# Redesigning a nanobody against a hemerythrin-like protein

The target is a hemerythrin-like domain-containing protein from Pseudomonadota.

Target sequence: MTVISDFMQQDHVDIDAIAERATAAAAAGDATTMVREGAEFLKRLQRHIDQEEQLLFPAFEERTGMREGGPSVQMKMEHDDMRPILEQMHAAVAAKDAAGYQKASKALFDILVPHNQKEEQMMYPMLDDTMGADAGALLADVKALGA

Starting nanobody, numbered sequentially rather than by an antibody scheme: EVQLVESGGGVVQPGGSLRLSCAASGFTSGPYWNYWYRQAAGIERELIASIFPSGSTYYVKSVKGRFTISRDNSENTMYLQMNSLRAEDTGLYYCAKMEVSGGGPYFSFGDDFFYWGQGTLVTVSS

Co-folded model of the target and the binder:
Amino acid sequence: MTVISDFMQQDHVDIDAIAERATAAAAAGDATTMVREGAEFLKRLQRHIDQEEQLLFPAFEERTGMREGGPSVQMKMEHDDMRPILEQMHAAVAAKDAAGYQKASKALFDILVPHNQKEEQMMYPMLDDTMGADAGALLADVKALGA
Amino acid sequence: EVQLVESGGGVVQPGGSLRLSCAASGFTSGPYWNYWYRQAAGIERELIASIFPSGSTYYVKSVKGRFTISRDNSENTMYLQMNSLRAEDTGLYYCAKMEVSGGGPYFSFGDDFFYWGQGTLVTVSS
Repeated sequence: MTVISDFMQQDHVDIDAIAERATAAAAAGDATTMVREGAEFLKRLQRHIDQEEQLLFPAFEERTGMREGGPSVQMKMEHDDMRPILEQMHAAVAAKDAAGYQKASKALFDILVPHNQKEEQMMYPMLDDTMGADAGALLADVKALGA
Repeated sequence: EVQLVESGGGVVQPGGSLRLSCAASGFTSGPYWNYWYRQAAGIERELIASIFPSGSTYYVKSVKGRFTISRDNSENTMYLQMNSLRAEDTGLYYCAKMEVSGGGPYFSFGDDFFYWGQGTLVTVSS
């Protein structure tokens, strides 16, 4: 059963495509496209993190008892590490600062690439396994968040 | 004393097959996440396959469709069937276990939270 993994991995793919367009626009000096795509990237990433932290990770922690350590705690710590960088990206979008956006985006993806790999290879399959028959119902709630 | 022992490694031609075994002993009852990793010379260990308490499996892209992870529920033995082997599959293959319920050290995705075997060498050469 891979319903959580399939959805969340596809969301990573979709978010990465937006990020690529924003970064390419910044490199080309196309501030209008960078602002539009950068804002969309930040919005989609925040929704993705909210889905994890408000629904997926609490469900995992309840089923396993791993609340003070473990994979979900590590993922939340990595989200916290990203937050100052995300603030820099928001500021760069607001100021139409292509150079600042590129710098912050590189710093973000240095964390986000290995982070997403851990989620896809371990966290999401663990969620599918621990939720079992309840995975579909949880995924329905995940999809409804911020819809 | 917990122990994992891999076996079944060897030398094989490209396109060949091998079946690895991982014998576990001394583990308490309780669900464990089970993994196969490999390590080529000079490279970090990489995850290749997982089998979960439910029986669900996961494979990284480079081995999906060629490798099959399985287990024997009654004997604490895990297997990796490797088909259509390629030169880039050469390396030291490890089995690993991590406890599902958080009675042990806290998780960091690092080696310190897994029980590891000693490894079995697979050489795919023309």

All structures and binding effects here are predicted by computation, not measured in a laboratory.

## p.Trp33Leu

Can leucine replace the binder's Trp33 in CDR1? The variant underperforms the starting design in silico. Trp33 rests against the target's Phe60 and Met126, whereas the leucine variant cannot be docked reliably. The broad indole ring may cover these hydrophobic residues in a way that a smaller side chain cannot. Trp33 stays.

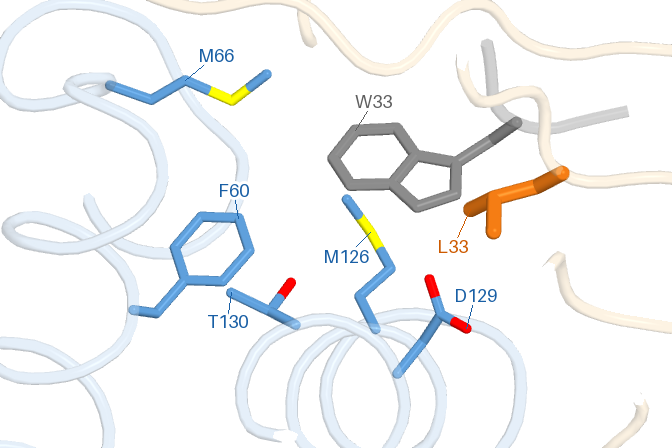
p.Trp33Leu near target Phe60, Met66 and Met126, with the old side chain gray, the new one orange and target residues blue. These views use one predicted model apiece and draw its polar contacts as dashes; only those that persist from model to model count as bonds in the text.

## p.Phe107Gly

What happens when the binder's Phe107 in CDR3 becomes glycine? Computed binding is about the same. The ring lies against target Gly70 and Pro71, while glycine only grazes Gly70 and Gln74. That packing appears dispensable here, but removing it brings no advantage, so Phe107 remains.

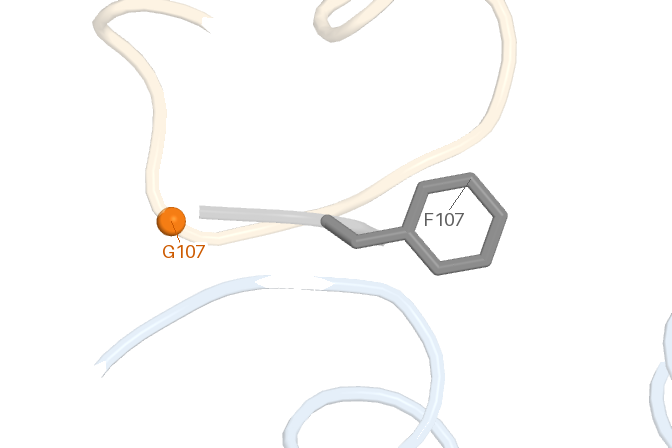
p.Phe107Gly, with the old binder overlaid on the new pose and no target residue near enough to draw.

## p.Phe109Asp

How does aspartate fare in place of the binder's Phe109 in CDR3? It is predicted to bind worse and is dropped. Phenylalanine contacts target Pro71, Met75, Lys118 and Met122; with aspartate, no dependable binding arrangement emerges. A negative charge may be costly beside this largely nonpolar patch, despite the lysine.

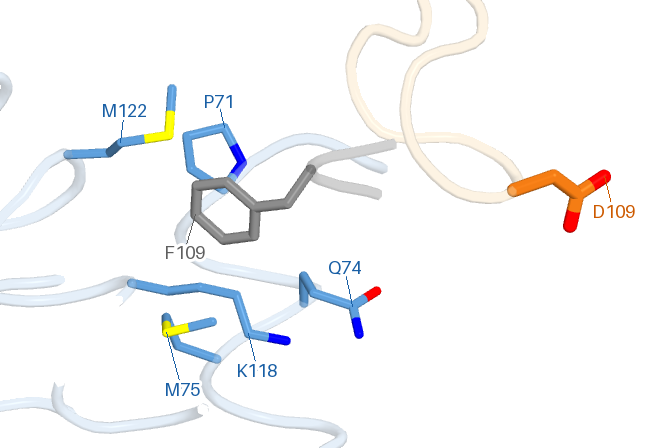
p.Phe109Asp overlaid on the earlier pose, beside target Pro71, Met75, Lys118 and Met122.

## p.Ser101Gly

What does trimming the binder's Ser101 in CDR3 to glycine do? It brings a large predicted gain, and the variant becomes the current lead. Serine only brushes target Thr64, and glycine brushes Thr64 and Met66. Elsewhere, binder Trp33 and Val100 settle against Thr64, while binder Phe114 loses its packing with target Met122. Glycine allows backbone angles that other residues disfavor, which may help the loop fit against the target helix.

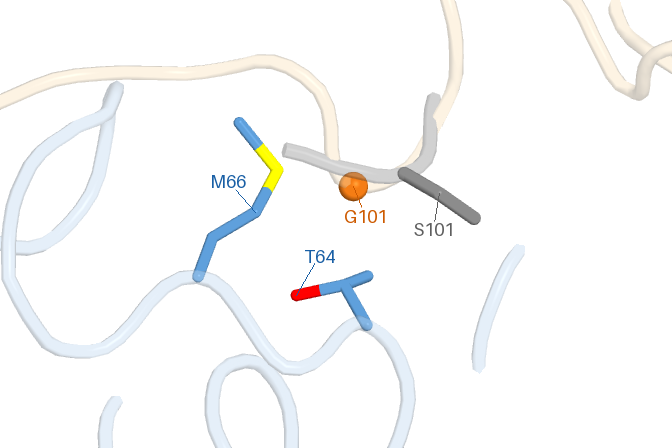
p.Ser101Gly beside target Thr64 and Met66.

## p.Gly104Tyr

Does replacing the binder's Gly104 in CDR3 with tyrosine matter? By the score, the variant ties with the current lead and is not kept. Glycine skims target Glu68, Gly69 and Gly70. Tyrosine instead leans on Met66 in a target loop, and binder Phe114 regains target Met122. The contacts do not explain why this extra packing yields nothing.

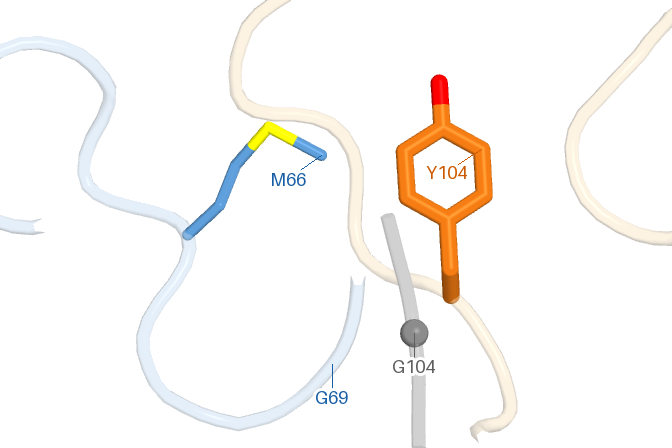
p.Gly104Tyr beside target Met66 and Gly69.

## p.Gly103Asp + p.Gly104Tyr + p.Ser108Pro

What if that tyrosine comes with aspartate at 103 and proline at 108, all in CDR3? Computed binding goes up, and all three changes enter the current lead.

Tyr104 again meets target Met66. Binder Gly103 and Ser108 lightly touch target Met66 and Gln74, respectively, but their replacements make no lasting contact. Binder Phe107 gains target Met126, while binder Trp33 leaves target Thr64. Since tyrosine alone is neutral, at least one companion seems to matter, perhaps by shaping the loop, but their roles cannot be separated.

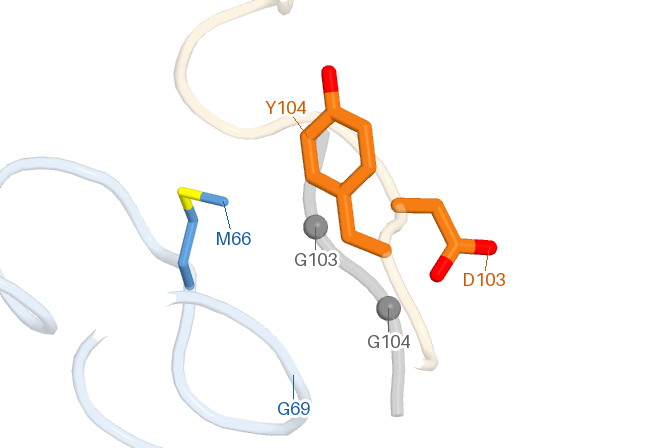
p.Gly103Asp + p.Gly104Tyr beside target Met66 and Gly69.

## p.Phe109Ser

Can a small, polar serine stand in for the binder's Phe109? Predicted binding holds level, and the current lead stays. The ring's contacts with target Pro71, Gln74, Met75, Lys118 and Met122 disappear, and serine forms no stable ones. Other binder residues may compensate: Trp33 reaches target Thr64, Tyr106 reaches target Met77, and Phe107 trades target Gly70 for Gln74.

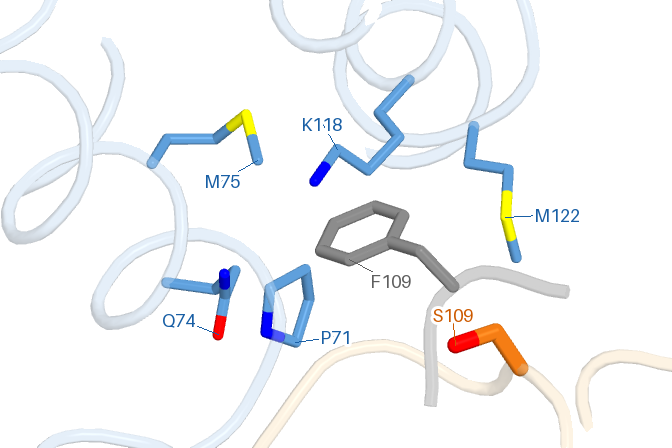
p.Phe109Ser with target Pro71, Gln74, Met75, Lys118 and Met122.

## p.Phe109Trp

What about tryptophan at the same position? The variant is on a par with the current lead in silico and is not adopted. Tryptophan meets the same target residues as phenylalanine, suggesting that the patch has room for a larger ring but does not reward it.

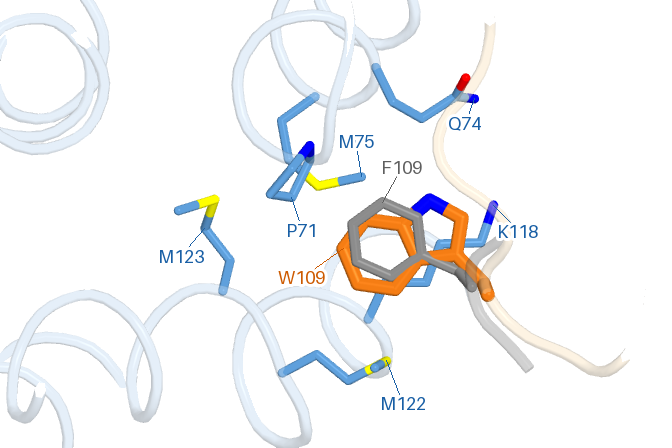
p.Phe109Trp with target Pro71, Gln74, Met75, Lys118 and Met122.

## p.Trp33Phe + p.Phe109Leu + p.Phe113Ile

How does the binder respond to phenylalanine at 33, leucine at 109 and isoleucine at 113? The result is a large predicted loss, and the changes are discarded.

The binder shifts position. Where Trp33 spans target Phe60, Met66 and Met126, Phe33 keeps only Met126. Leu109 merely grazes target Gln74, and CDR3 position 113 has no consistent contact before or after. Binder Ser56 loses its hydrogen bond to target Asp129 and binder Phe107 leaves target Gly70, although binder Met98 gains target Met66. Shrinking several aromatic residues together may unseat the interface, but no single change can be blamed.

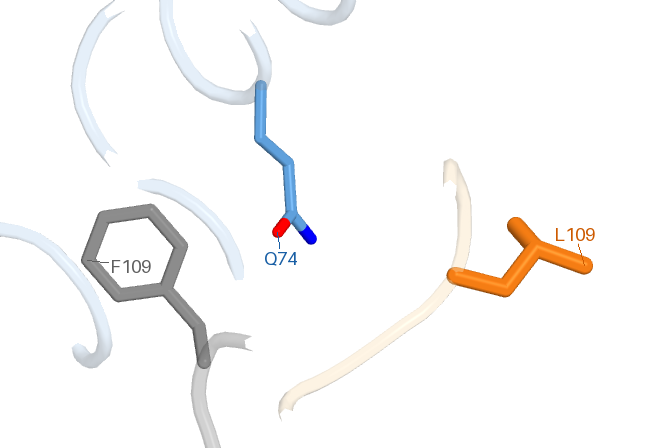
p.Phe109Leu near target Gln74, with the old binder overlaid on the new pose.

## p.Phe109Tyr

Does adding a hydroxyl, turning the binder's Phe109 into tyrosine, make a difference? Computed binding is essentially unchanged, so phenylalanine stays. Tyrosine retains target Lys118 and Met122 but gives up Pro71, Gln74 and Met75. New packing of binder Trp33 against target Thr64, and of binder Phe107 against target Gln74, may offset this.

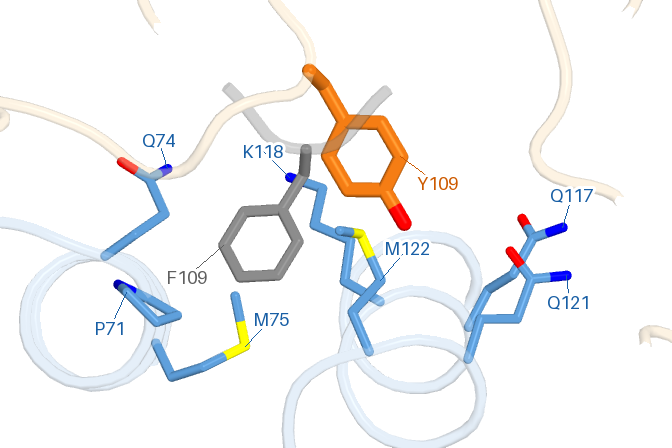
p.Phe109Tyr with target Pro71, Gln74, Met75, Lys118 and Met122.

## p.Phe52Arg

Can arginine take over from the binder's Phe52 in CDR2? The variant is far inferior by the score and is set aside. Phe52 lies across Pro125, Met126 and Asp129 on a target helix, while the arginine variant finds no convincing placement. Arginine could in principle pair with Asp129, but this surface seems to prefer a flat, nonpolar ring.

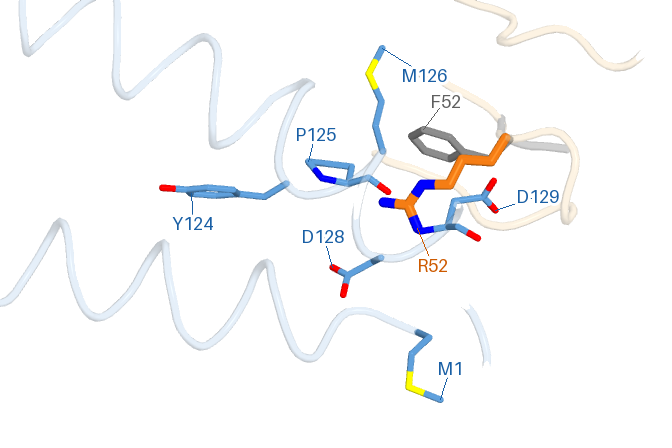
p.Phe52Arg overlaid on the earlier pose, near target Pro125, Met126 and Asp129.

## p.Trp33Tyr + p.Gly102Glu + p.Phe109Arg

What follows from putting tyrosine at 33, glutamate at 102 and arginine at 109? Computed binding goes down, leaving the current lead in place.

In a shifted pose, Tyr33 holds target Met126 but loses Phe60 and Met66. Glu102 in CDR3 skims target Met66 just as glycine does, and Arg109 keeps only a faint contact with target Gln74. Binder Phe107 also comes away from target Gly70, Pro71 and Met126. The smaller ring or either new charge could be responsible.

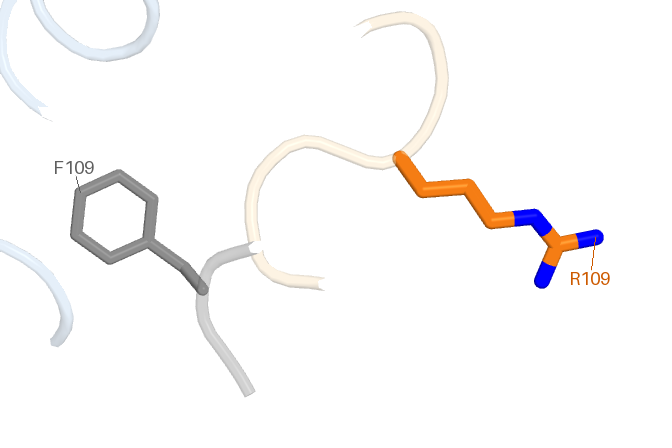
p.Phe109Arg, with the old binder overlaid on the new pose and no target residue near enough to draw.

## p.Tyr35Met

How does methionine compare with the binder's Tyr35 in CDR1? The two are predicted to bind about equally, and tyrosine is retained. Its ring sits against target Met122, which methionine hardly reaches, so this contact probably contributes little.

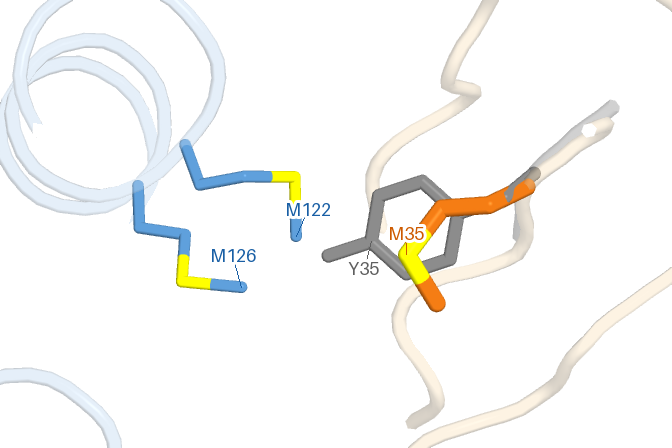
p.Tyr35Met beside target Met122 and Met126.

## p.Tyr58Lys

What is the effect of lysine in place of the binder's Tyr58 in CDR2? The variant outperforms the current lead in silico and replaces it. Tyrosine contacts target Gln121 and Pro125, whereas lysine keeps only Pro125, so the contacts do not explain the gain. Longer-range attraction to acidic target residues such as Glu120 is possible, but no salt bridge is seen.

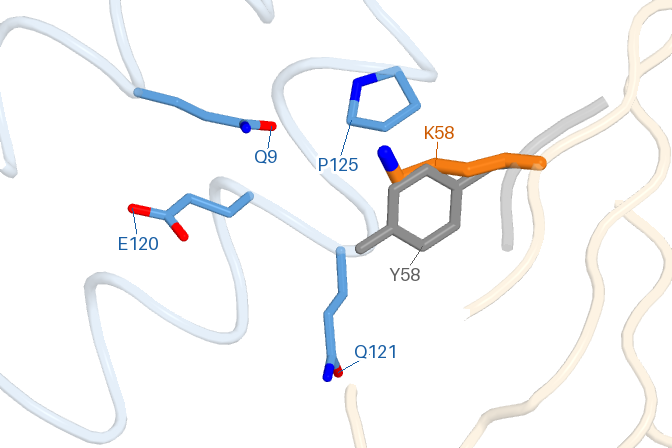
p.Tyr58Lys with target Gln9, Glu120, Gln121 and Pro125.

## p.Gly110Asp

What does aspartate do in place of the binder's Gly110 in CDR3? Predicted binding stays about level, and the change is not carried forward. Glycine has no persistent contact, while aspartate forms a hydrogen bond with target Gln74 and a salt bridge with target Lys118. The cost of stripping water from these groups may cancel the benefit of pairing them.

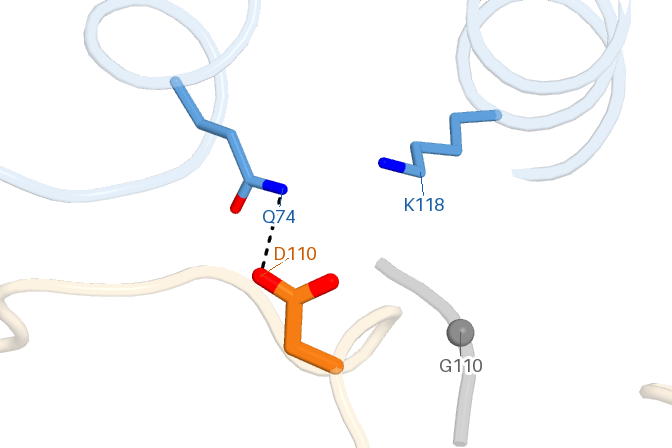
p.Gly110Asp near target Gln74 and Lys118, with the old binder overlaid on the new pose.

## The final design and what this target wants

The best design carries p.Tyr58Lys + p.Ser101Gly + p.Gly103Asp + p.Gly104Tyr + p.Ser108Pro. It is predicted to bind far better than the starting nanobody, with moderate confidence in the modelled interface.

Final sequence: EVQLVESGGGVVQPGGSLRLSCAASGFTSGPYWNYWYRQAAGIERELIASIFPSGSTKYVKSVKGRFTISRDNSENTMYLQMNSLRAEDTGLYYCAKMEVGGDYPYFPFGDDFFYWGQGTLVTVSS

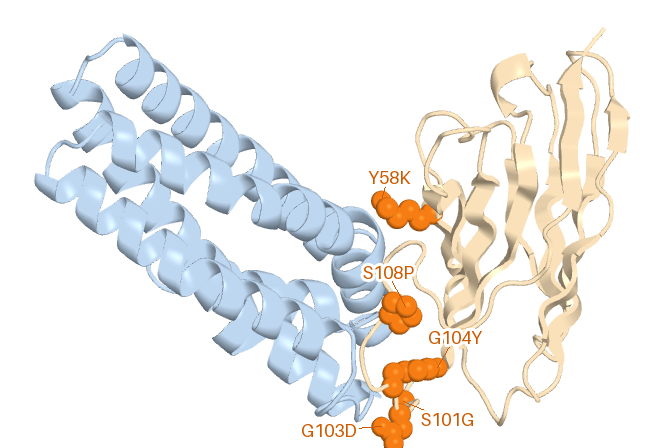
The final complex, with the target pale blue, the binder pale orange and side chains that differ from the start as orange spheres.

The predictions favor aromatic side chains around the target's Met126: binder Trp33 reaching across to target Phe60 and Met66, and binder Phe52 lying over target Pro125 and Asp129. Binder Ser54 and Ser56 add hydrogen bonds to Asp129, though neither is tested by substitution. At binder position 58, lysine is preferred to tyrosine.

In CDR3, the predictions favor Gly101 most clearly, followed by Asp103, Tyr104 and Pro108 as a set. Binder Val100 and Tyr104 then cover target Thr64 and Met66. Binder position 109 is tolerant despite its broad contact, accepting phenylalanine, tryptophan, tyrosine or serine. The rings at binder positions 35 and 107 also appear replaceable.

The predictions argue against leucine at 33, arginine at 52 and aspartate at 109, and against both tested combinations that replace Trp33 and Phe109 together. An added contact, even a salt bridge, does not by itself ensure a predicted gain.